A tyrosine on a loop of the target, a cupin domain-containing protein from Paraburkholderia, lay among several side chains of the nanobody designed against it. The structures and outcomes described here were computed predictions about that interface, not measurements.

Target sequence: MQLLSMTPRIFKSPQPADFSAFSPVPQPVGQPVTQTRSTSESVPAPGMQVGIWEATPGVWHRQVTKREYSYFIEGHCFFTPYDGEPIEIKAGDSVFFPENSLGIWDIREVTRKAYLIMD

Starting nanobody: QVQLQESGGGLVQAGGSLRLSCAASGTTLSLHANGWYRQAPGKEREFVATIDSGDNTSYADSVKGRFTISRDNAKNTVYLQMNSLKPEDTAVYYCAVIKKGEKIKMYWGQGTQVTVSS

In silico complex, binder last:
């Protein structure tokens, strides 16, 4: 019998080596093209992903199908739902993204967030 | 006022082609990003294709290789050539202009229906 770990897992502040390489977003709008990197890791809980994500300035289409709760550690950005008004997001803010939240990211400053993505 | 008029929608058999047009007034399309979006009944509006002021294009994965966005600056019109149409492409298609400024501002057309029969 294999028991799942009951010990809380700490995620320490990331070092540069903990991140993936920066890569361009797949669906940019103009220049500059946002680059992103993350520490994305699977946790021992099916359907959940956690990590730290970082993005450089630029505008691009968000196309995430899963629900997300994110706490913004640094930066300044806006998220504009296609059928709504821009939502300004600053360091210290949290955002819940419902399933299939579609719209446009506008990253004004290098932005970092801690995220939880849920099925 | 920015006005966007879509045309070219209709009923087409699977495997067929359609070309959508979006004529703009009150703005110069080539100075901004332009896009096509679609919304099927009961679903959220989704991105299809964009062309920016530098003529760089981007496509949703579901349409890449089948759809082509283009712009005629002299006519102030943006197009979506849709080939190899599938029933899943059935939706209302919206033209949009994306203006960068203090905040992103989107201007939408009224939409044109595309129906793909099997």
């Amino acid at each position: 019998m294999q028991l799942l770990s009951m010990t809380p897992r700490i995620f320490k502040s990331p070092q540069p080596a903990d991140f993936s390489a920066f890569s361009p977003v797949p669906q940019p709008v103009g220049q500059p093209v946002t680059q992103t990197r993350s520490t994305s890791e699977s946790v021992p809980a099916p359907g959940m992903q956690v990590g730290i994500w970082e993005a450089t300035p630029g505008v691009w289409h968000r196309q995430v199908t899963k629900r997300e709760y994110s706490y913004f550690i640094e930066g300044h950005c806006f998220f504009t739902p296609y059928d709504g008004e821009p939502i300004e997001i600053k360091a210290g803010d949290s955002v819940f993204f419902p399933e299939n939240s579609l719209g446009i990211w506008d990253i004004r400053e290098v932005t970092r967030k801690a995220y939880l993505i849920m099925d | 006022q920015v006005q966007l008029q879509e045309s070219g929608g209709g009923l087409v058999q699977a495997g067929g082609s359609l070309r959508l047009s979006c004529a703009a007034s009150g703005t110069t399309l080539s100075l901004h990003a332009n896009g096509w979006y679609r919304q099927a009944p009961g679903k959220e509006r989704e991105f299809v294709a964009t062309i920016d002021s530098g003529d760089n294009t981007s496509y949703a994965d579901s349409v890449k290789g089948r759809f082509t966005i283009s712009r005629d600056n002299a006519k102030n019109t943006v197009y979506l050539q849709m080939n190899s149409l599938k029933p899943e492409d059935t939706a209302v298609y919206y033209c949009a202009v994306i203006k960068k400024g203090e905040k992103i501002k989107m201007y939408w057309g009224q939409g044109t229906q595309v129906t793909v029969s099997s």

Residues were numbered sequentially along each chain, not by an antibody scheme. The tyrosine, target Y82, met the nanobody's framework residues Y37 and W108 and its CDR3 residue M106. The rest of CDR3 reached across target V29, V59, F78, I104 and D106, while CDR2 touched the loop around target G30. The starting design served as the first lead.

The first candidate swapped M to W at position 106 in CDR3, and recognition of the target was predicted to deteriorate. Tryptophan kept methionine's contacts with target Y82 and I104. Binder G101 gained a backbone hydrogen bond to target R108, but binder W108 lost its bond to the Y82 backbone, suggesting that the bulky ring disturbed its neighbors.

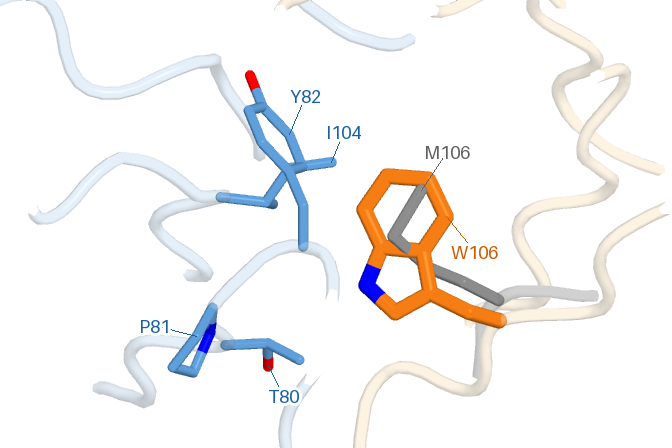
M to W at position 106 near target Y82 and I104, with the old side chain gray, the new one orange and target residues blue. Here and below, any dashes link polar atoms that lie close in one sampled model; the discussion ignores those that don't recur across predictions.

Swapping E to H at position 102 and K to L at position 103, both in CDR3, likely left complex formation unaffected in the model. Histidine kept the backbone hydrogen bond to target R108, and leucine lay against target F78 and P86 as lysine had. Neither contact seemed to need a charge.

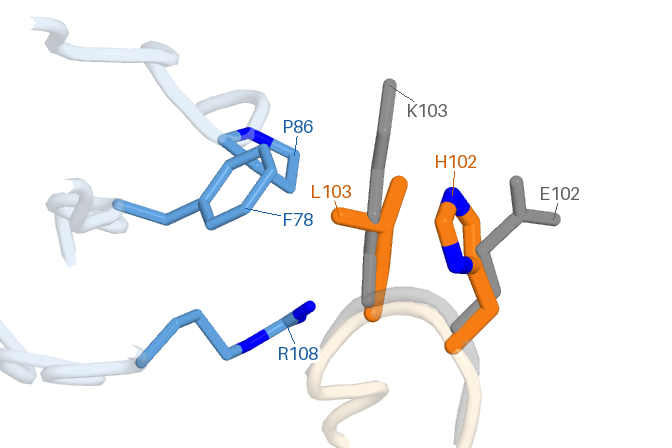
E to H at position 102 and K to L at position 103, with target F78, P86 and R108.

With I to W at position 98 in CDR3, the nanobody was predicted to fall far behind the current lead. Isoleucine had nestled against target V29 and I104, whereas the candidate had no reliable docked position. The space probably could not hold an indole ring.

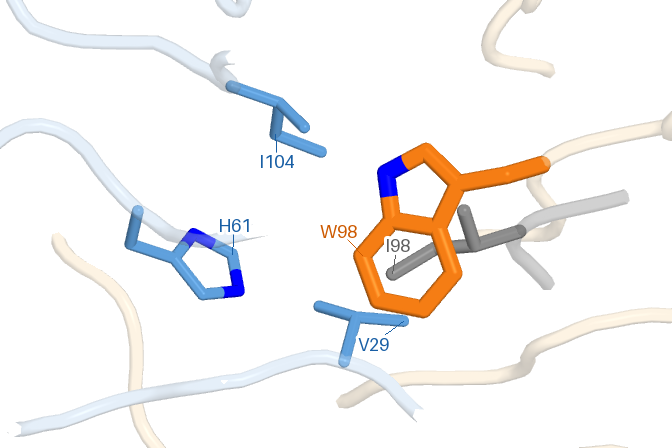
I to W at position 98, with target V29, H61 and I104.

For K to L at position 100 in CDR3, computed binding was essentially unaltered. Leucine gave up lysine's hydrogen bonds to the backbone of target V29 and Q31 but still touched target V59. Those bonds apparently contributed little, and the starting design remained the lead.

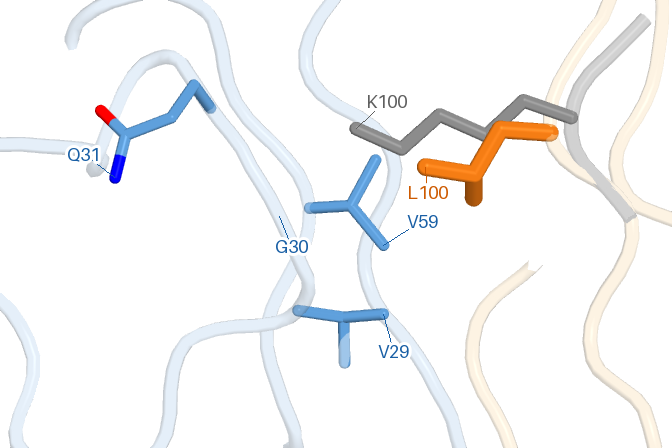
K to L at position 100, with target V29, G30, Q31 and V59.

For D to T at position 52 in CDR2, together with I to D at position 98, the predicted verdict was strongly unfavorable. The original residues had touched target G30 and the V29 and I104 pair, respectively, but the candidate could not be placed with confidence. A carboxylate between hydrophobic side chains was a plausible cause, though neither swap was tested alone.

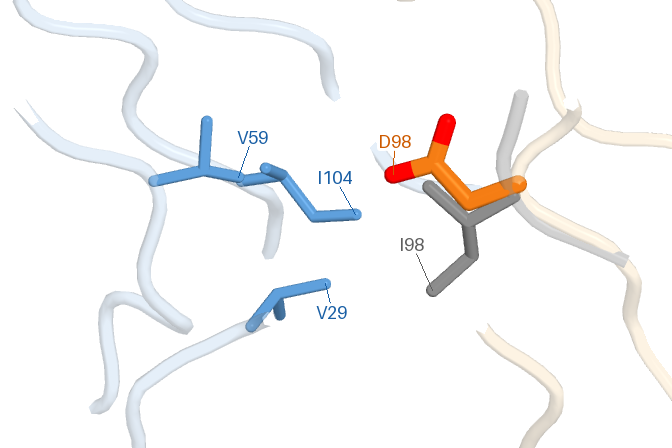
I to D at position 98, laid onto the earlier design's pose, with target V29, V59 and I104.

D to G at position 52 with M to R at position 106 signaled a large possible loss of predicted affinity. No dependable complex emerged. Glycine removed the side chain that had met target G30, and arginine brought charge to the spot beside target Y82 and I104. Either could have been responsible.

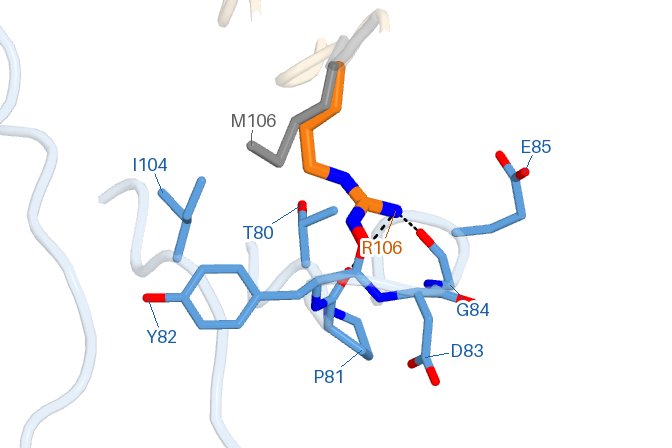
M to R at position 106, with target T80, Y82, D83, E85 and I104.

When I to P at position 98 was combined with K to I at position 100, predicted recognition deteriorated sharply. The binding mode became uncertain, leaving the former contacts with target V29, Q31, V59 and I104 in doubt. Since leucine had been tolerated at 100, proline's backbone constraint was the likelier culprit, although isoleucine's branching might also have mattered.

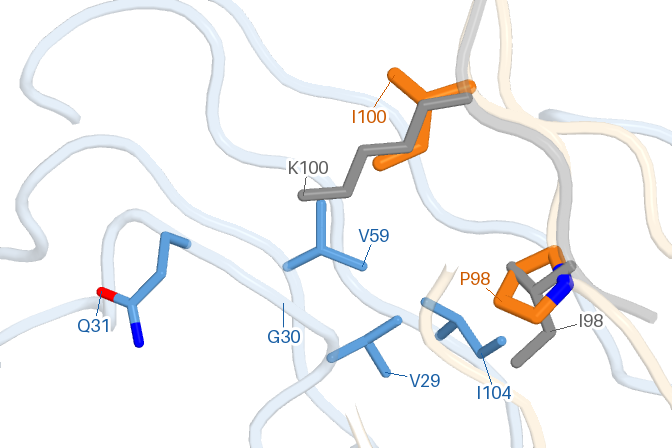
I to P at position 98 and K to I at position 100, with target V29, Q31, V59 and I104.

S to I at position 58 in CDR2, with I to D at position 104 in CDR3, strongly disfavored complex formation in the model. Serine had only grazed target P26 to P28, while isoleucine had rested on target V59 and D106. The candidate found no convincing orientation. Repulsion from target D106 was one possibility, and crowding at binder position 58 another.

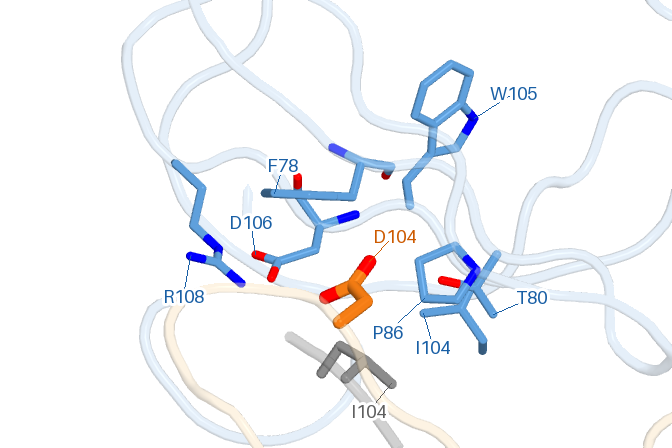
I to D at position 104, with target F78, T80, I104, D106 and R108.

With A to L at position 33 in CDR1 and K to I at position 103, the modelled nanobody greatly underperformed the current lead. Alanine had just brushed target V29, and lysine had covered target F78 and P86. No trustworthy arrangement was found. Leucine had been accepted at 103, which hinted at crowding at 33 but did not clear isoleucine.

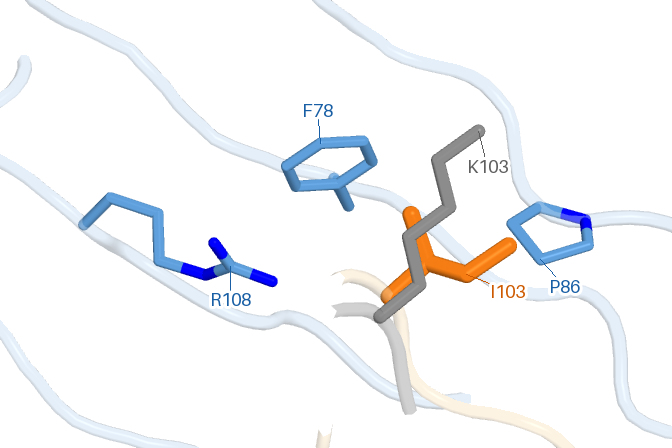
K to I at position 103, with target F78, P86 and R108.

The computed result for I to L at position 104 was tighter binding. Leucine retained target V59 and D106, reached target T80 and I104, and formed a backbone hydrogen bond to T80. Binder K100 traded its bond to target Q31 for a salt bridge with target D106, near the like charge of target R108. Moving the branch point outward apparently let CDR3 settle better against the strands, and this candidate became the lead.

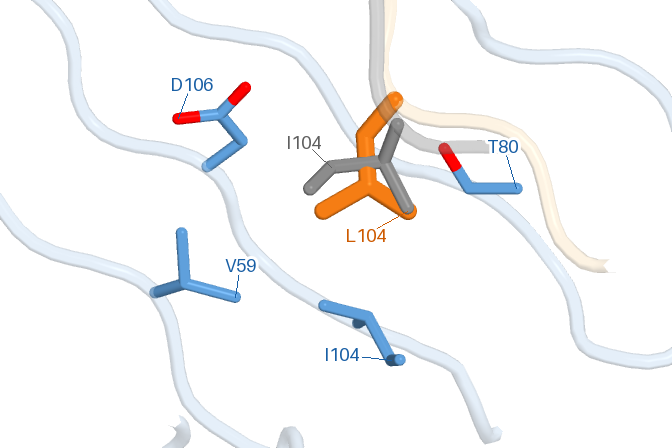
I to L at position 104, with target V59, T80, I104 and D106.

For K to R at position 100 with M to L at position 106, the predicted verdict was favorable. Arginine kept the salt bridge and also lay against target D106, while leucine added target T80 to methionine's contacts with Y82 and I104. Both plausibly fitted more snugly, but their contributions could not be separated. The pair was carried forward.

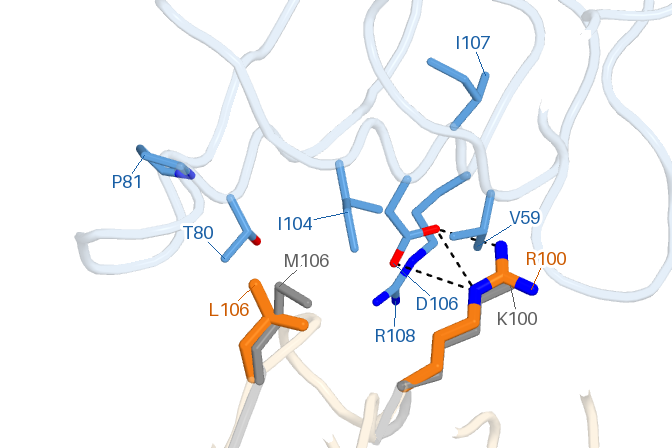
K to R at position 100 and M to L at position 106, with target V59, T80, I104, D106 and R108.

Y to H at position 59 in CDR2 registered as making little difference to predicted affinity. Tyrosine had scarcely reached target Q27, and histidine made no lasting contact, as expected of a peripheral position. Binder D52 gained a hydrogen bond to the target Q31 backbone without evident benefit, and the lead stood.

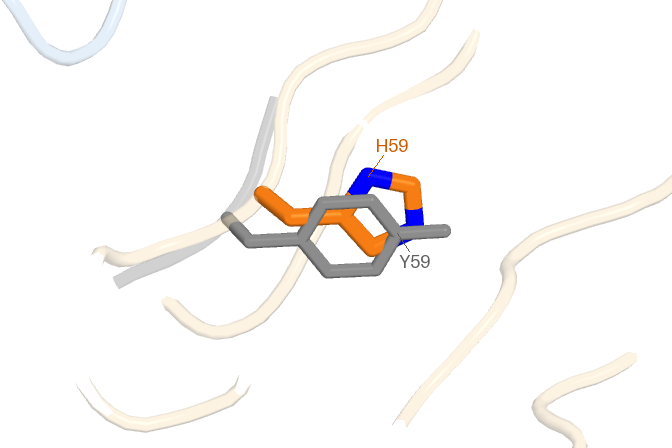
Y to H at position 59, with no target residue near enough to be drawn.

Once R to L at position 100 was made, predicted recognition declined. Leucine kept target V59 but lost the salt bridge to target D106, and binder residues 98, 103 and 104 each shed some packing. Leucine had been harmless here before that bridge existed, so the value of the charge apparently depended on the surrounding loop.

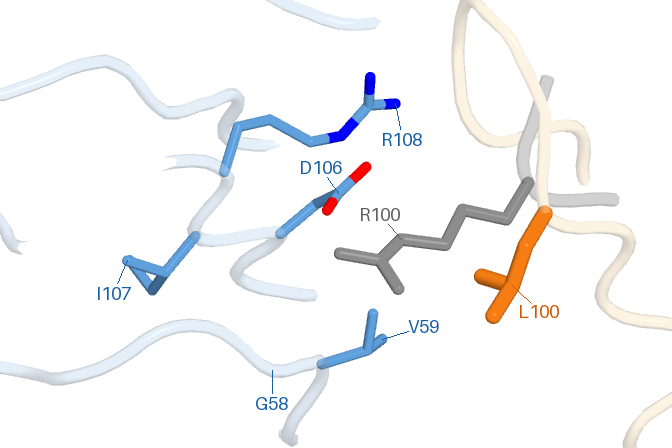
R to L at position 100, with target V59, D106 and R108.

R to N at position 100 likely disfavored complex formation, according to the model. Asparagine hydrogen-bonded to target R108 but lost arginine's contacts with target V59 and D106. Relieving the like-charge pairing with R108 apparently did not repay the loss of reach and salt bridge.

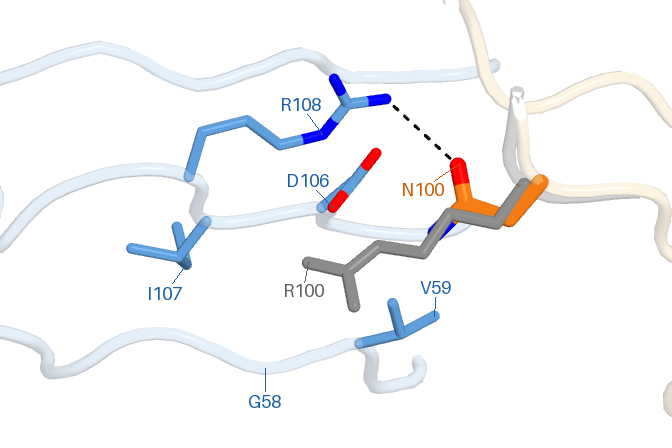
R to N at position 100, with target V59, D106 and R108.

With S to A at position 58, the nanobody was predicted to match the current lead. In that lead, serine touched target P28 and hydrogen-bonded to its backbone. Alanine kept only the touch, so the hydroxyl seemed dispensable. The swap was not retained.

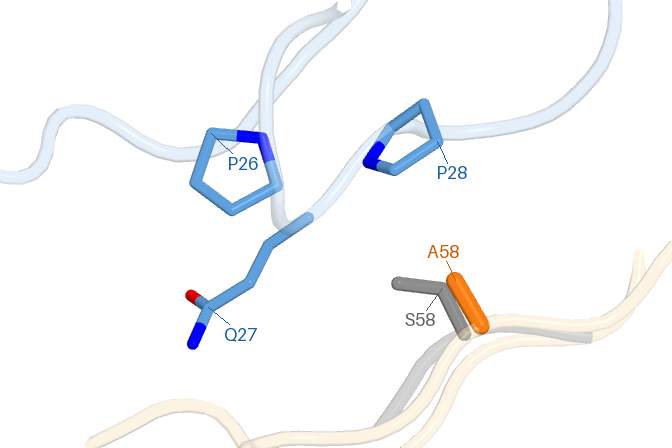
S to A at position 58, with target P26, Q27 and P28.

Computed binding for S to L at position 58 was much weaker. Leucine lost both serine's hydrogen bond and its contact with target P28, meeting target Q27 instead. As alanine had managed without the bond, a poor fit of the branched side chain was the more plausible explanation.

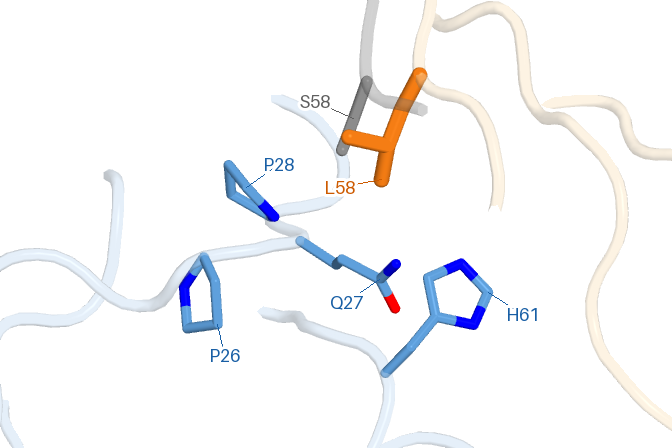
S to L at position 58, with target P26, Q27, P28 and H61.

For D to K at position 52 with G to Q at position 101 in CDR3, the predicted verdict was unfavorable. Lysine still touched target G30, and glutamine kept the backbone bond to target R108. Binder K105 gained a salt bridge with target E85, while binder I98 lost target V29. These mixed changes did not clearly explain the decline, and the lead stayed.

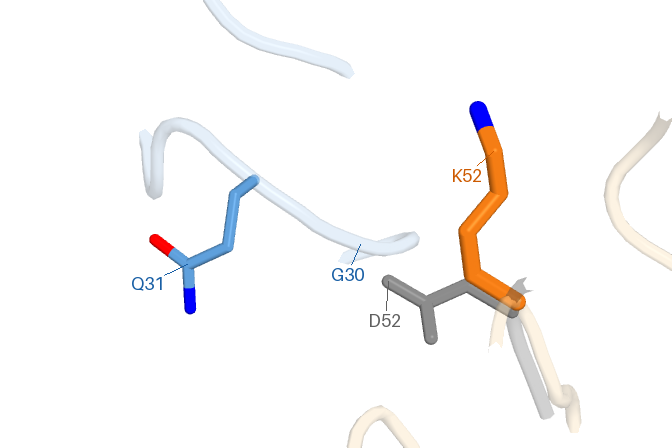
D to K at position 52, with target G30 and Q31.

S to Y at position 58 with E to Q at position 102 signaled a possible gain in predicted affinity. Where serine had met only target P28, tyrosine spread over P28, V29, G30 and V33 and hydrogen-bonded to target Q31. Binder T50 also engaged target V29. Glutamine lost the backbone bond to target R108 and kept only a faint touch. The flat ring's broad coverage suggested an explanation, though neither swap was isolated, and both were kept.

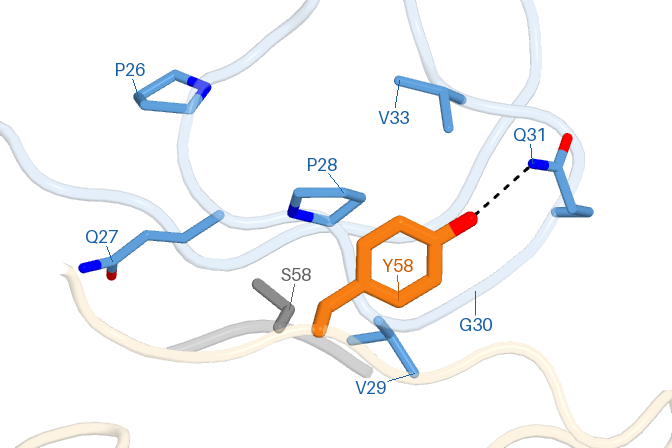
S to Y at position 58, with target P28, V29, G30, Q31 and V33.

That candidate was the best overall, with a confidently modelled interface and predicted binding far better than the start. It carried Y58, R100, Q102, L104 and L106.

Final nanobody: QVQLQESGGGLVQAGGSLRLSCAASGTTLSLHANGWYRQAPGKEREFVATIDSGDNTYYADSVKGRFTISRDNAKNTVYLQMNSLKPEDTAVYYCAVIKRGQKLKLYWGQGTQVTVSS

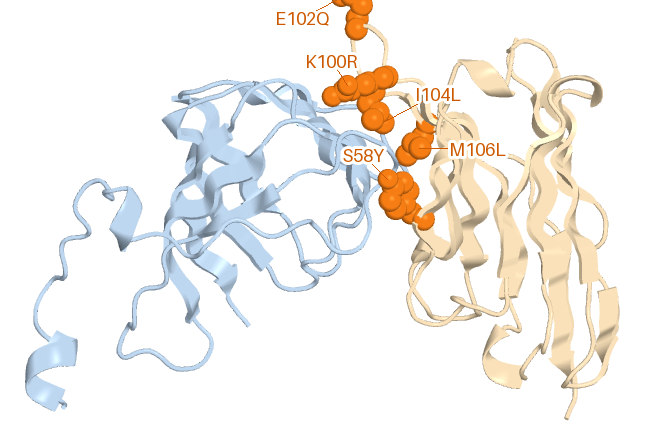
The final complex, with the target pale blue, the nanobody pale orange and the side chains that differ from the start as orange spheres.

The predictions favored medium-sized aliphatic side chains against the target's strands and neighboring loops: binder I98 at target V29 and I104, binder L104 across target V59, T80 and I104, and binder L106 beside target Y82, which framework Y37 and W108 also held. At binder position 100 they favored a long, positive side chain once it could reach target D106. Along the target loop from P28 to V33, the best design offered a tyrosine from position 58, supported by binder T50 and D52. Binder positions 59, 102 and 103 allowed some variation.

The predictions disfavored tryptophan at binder positions 98 and 106, leucine at 58, and leucine or asparagine at 100 once the salt bridge had formed. Charge at 98, 104 or 106, proline at 98, extra bulk at 33 and replacement of D52 also warranted caution, although each was seen only alongside another swap.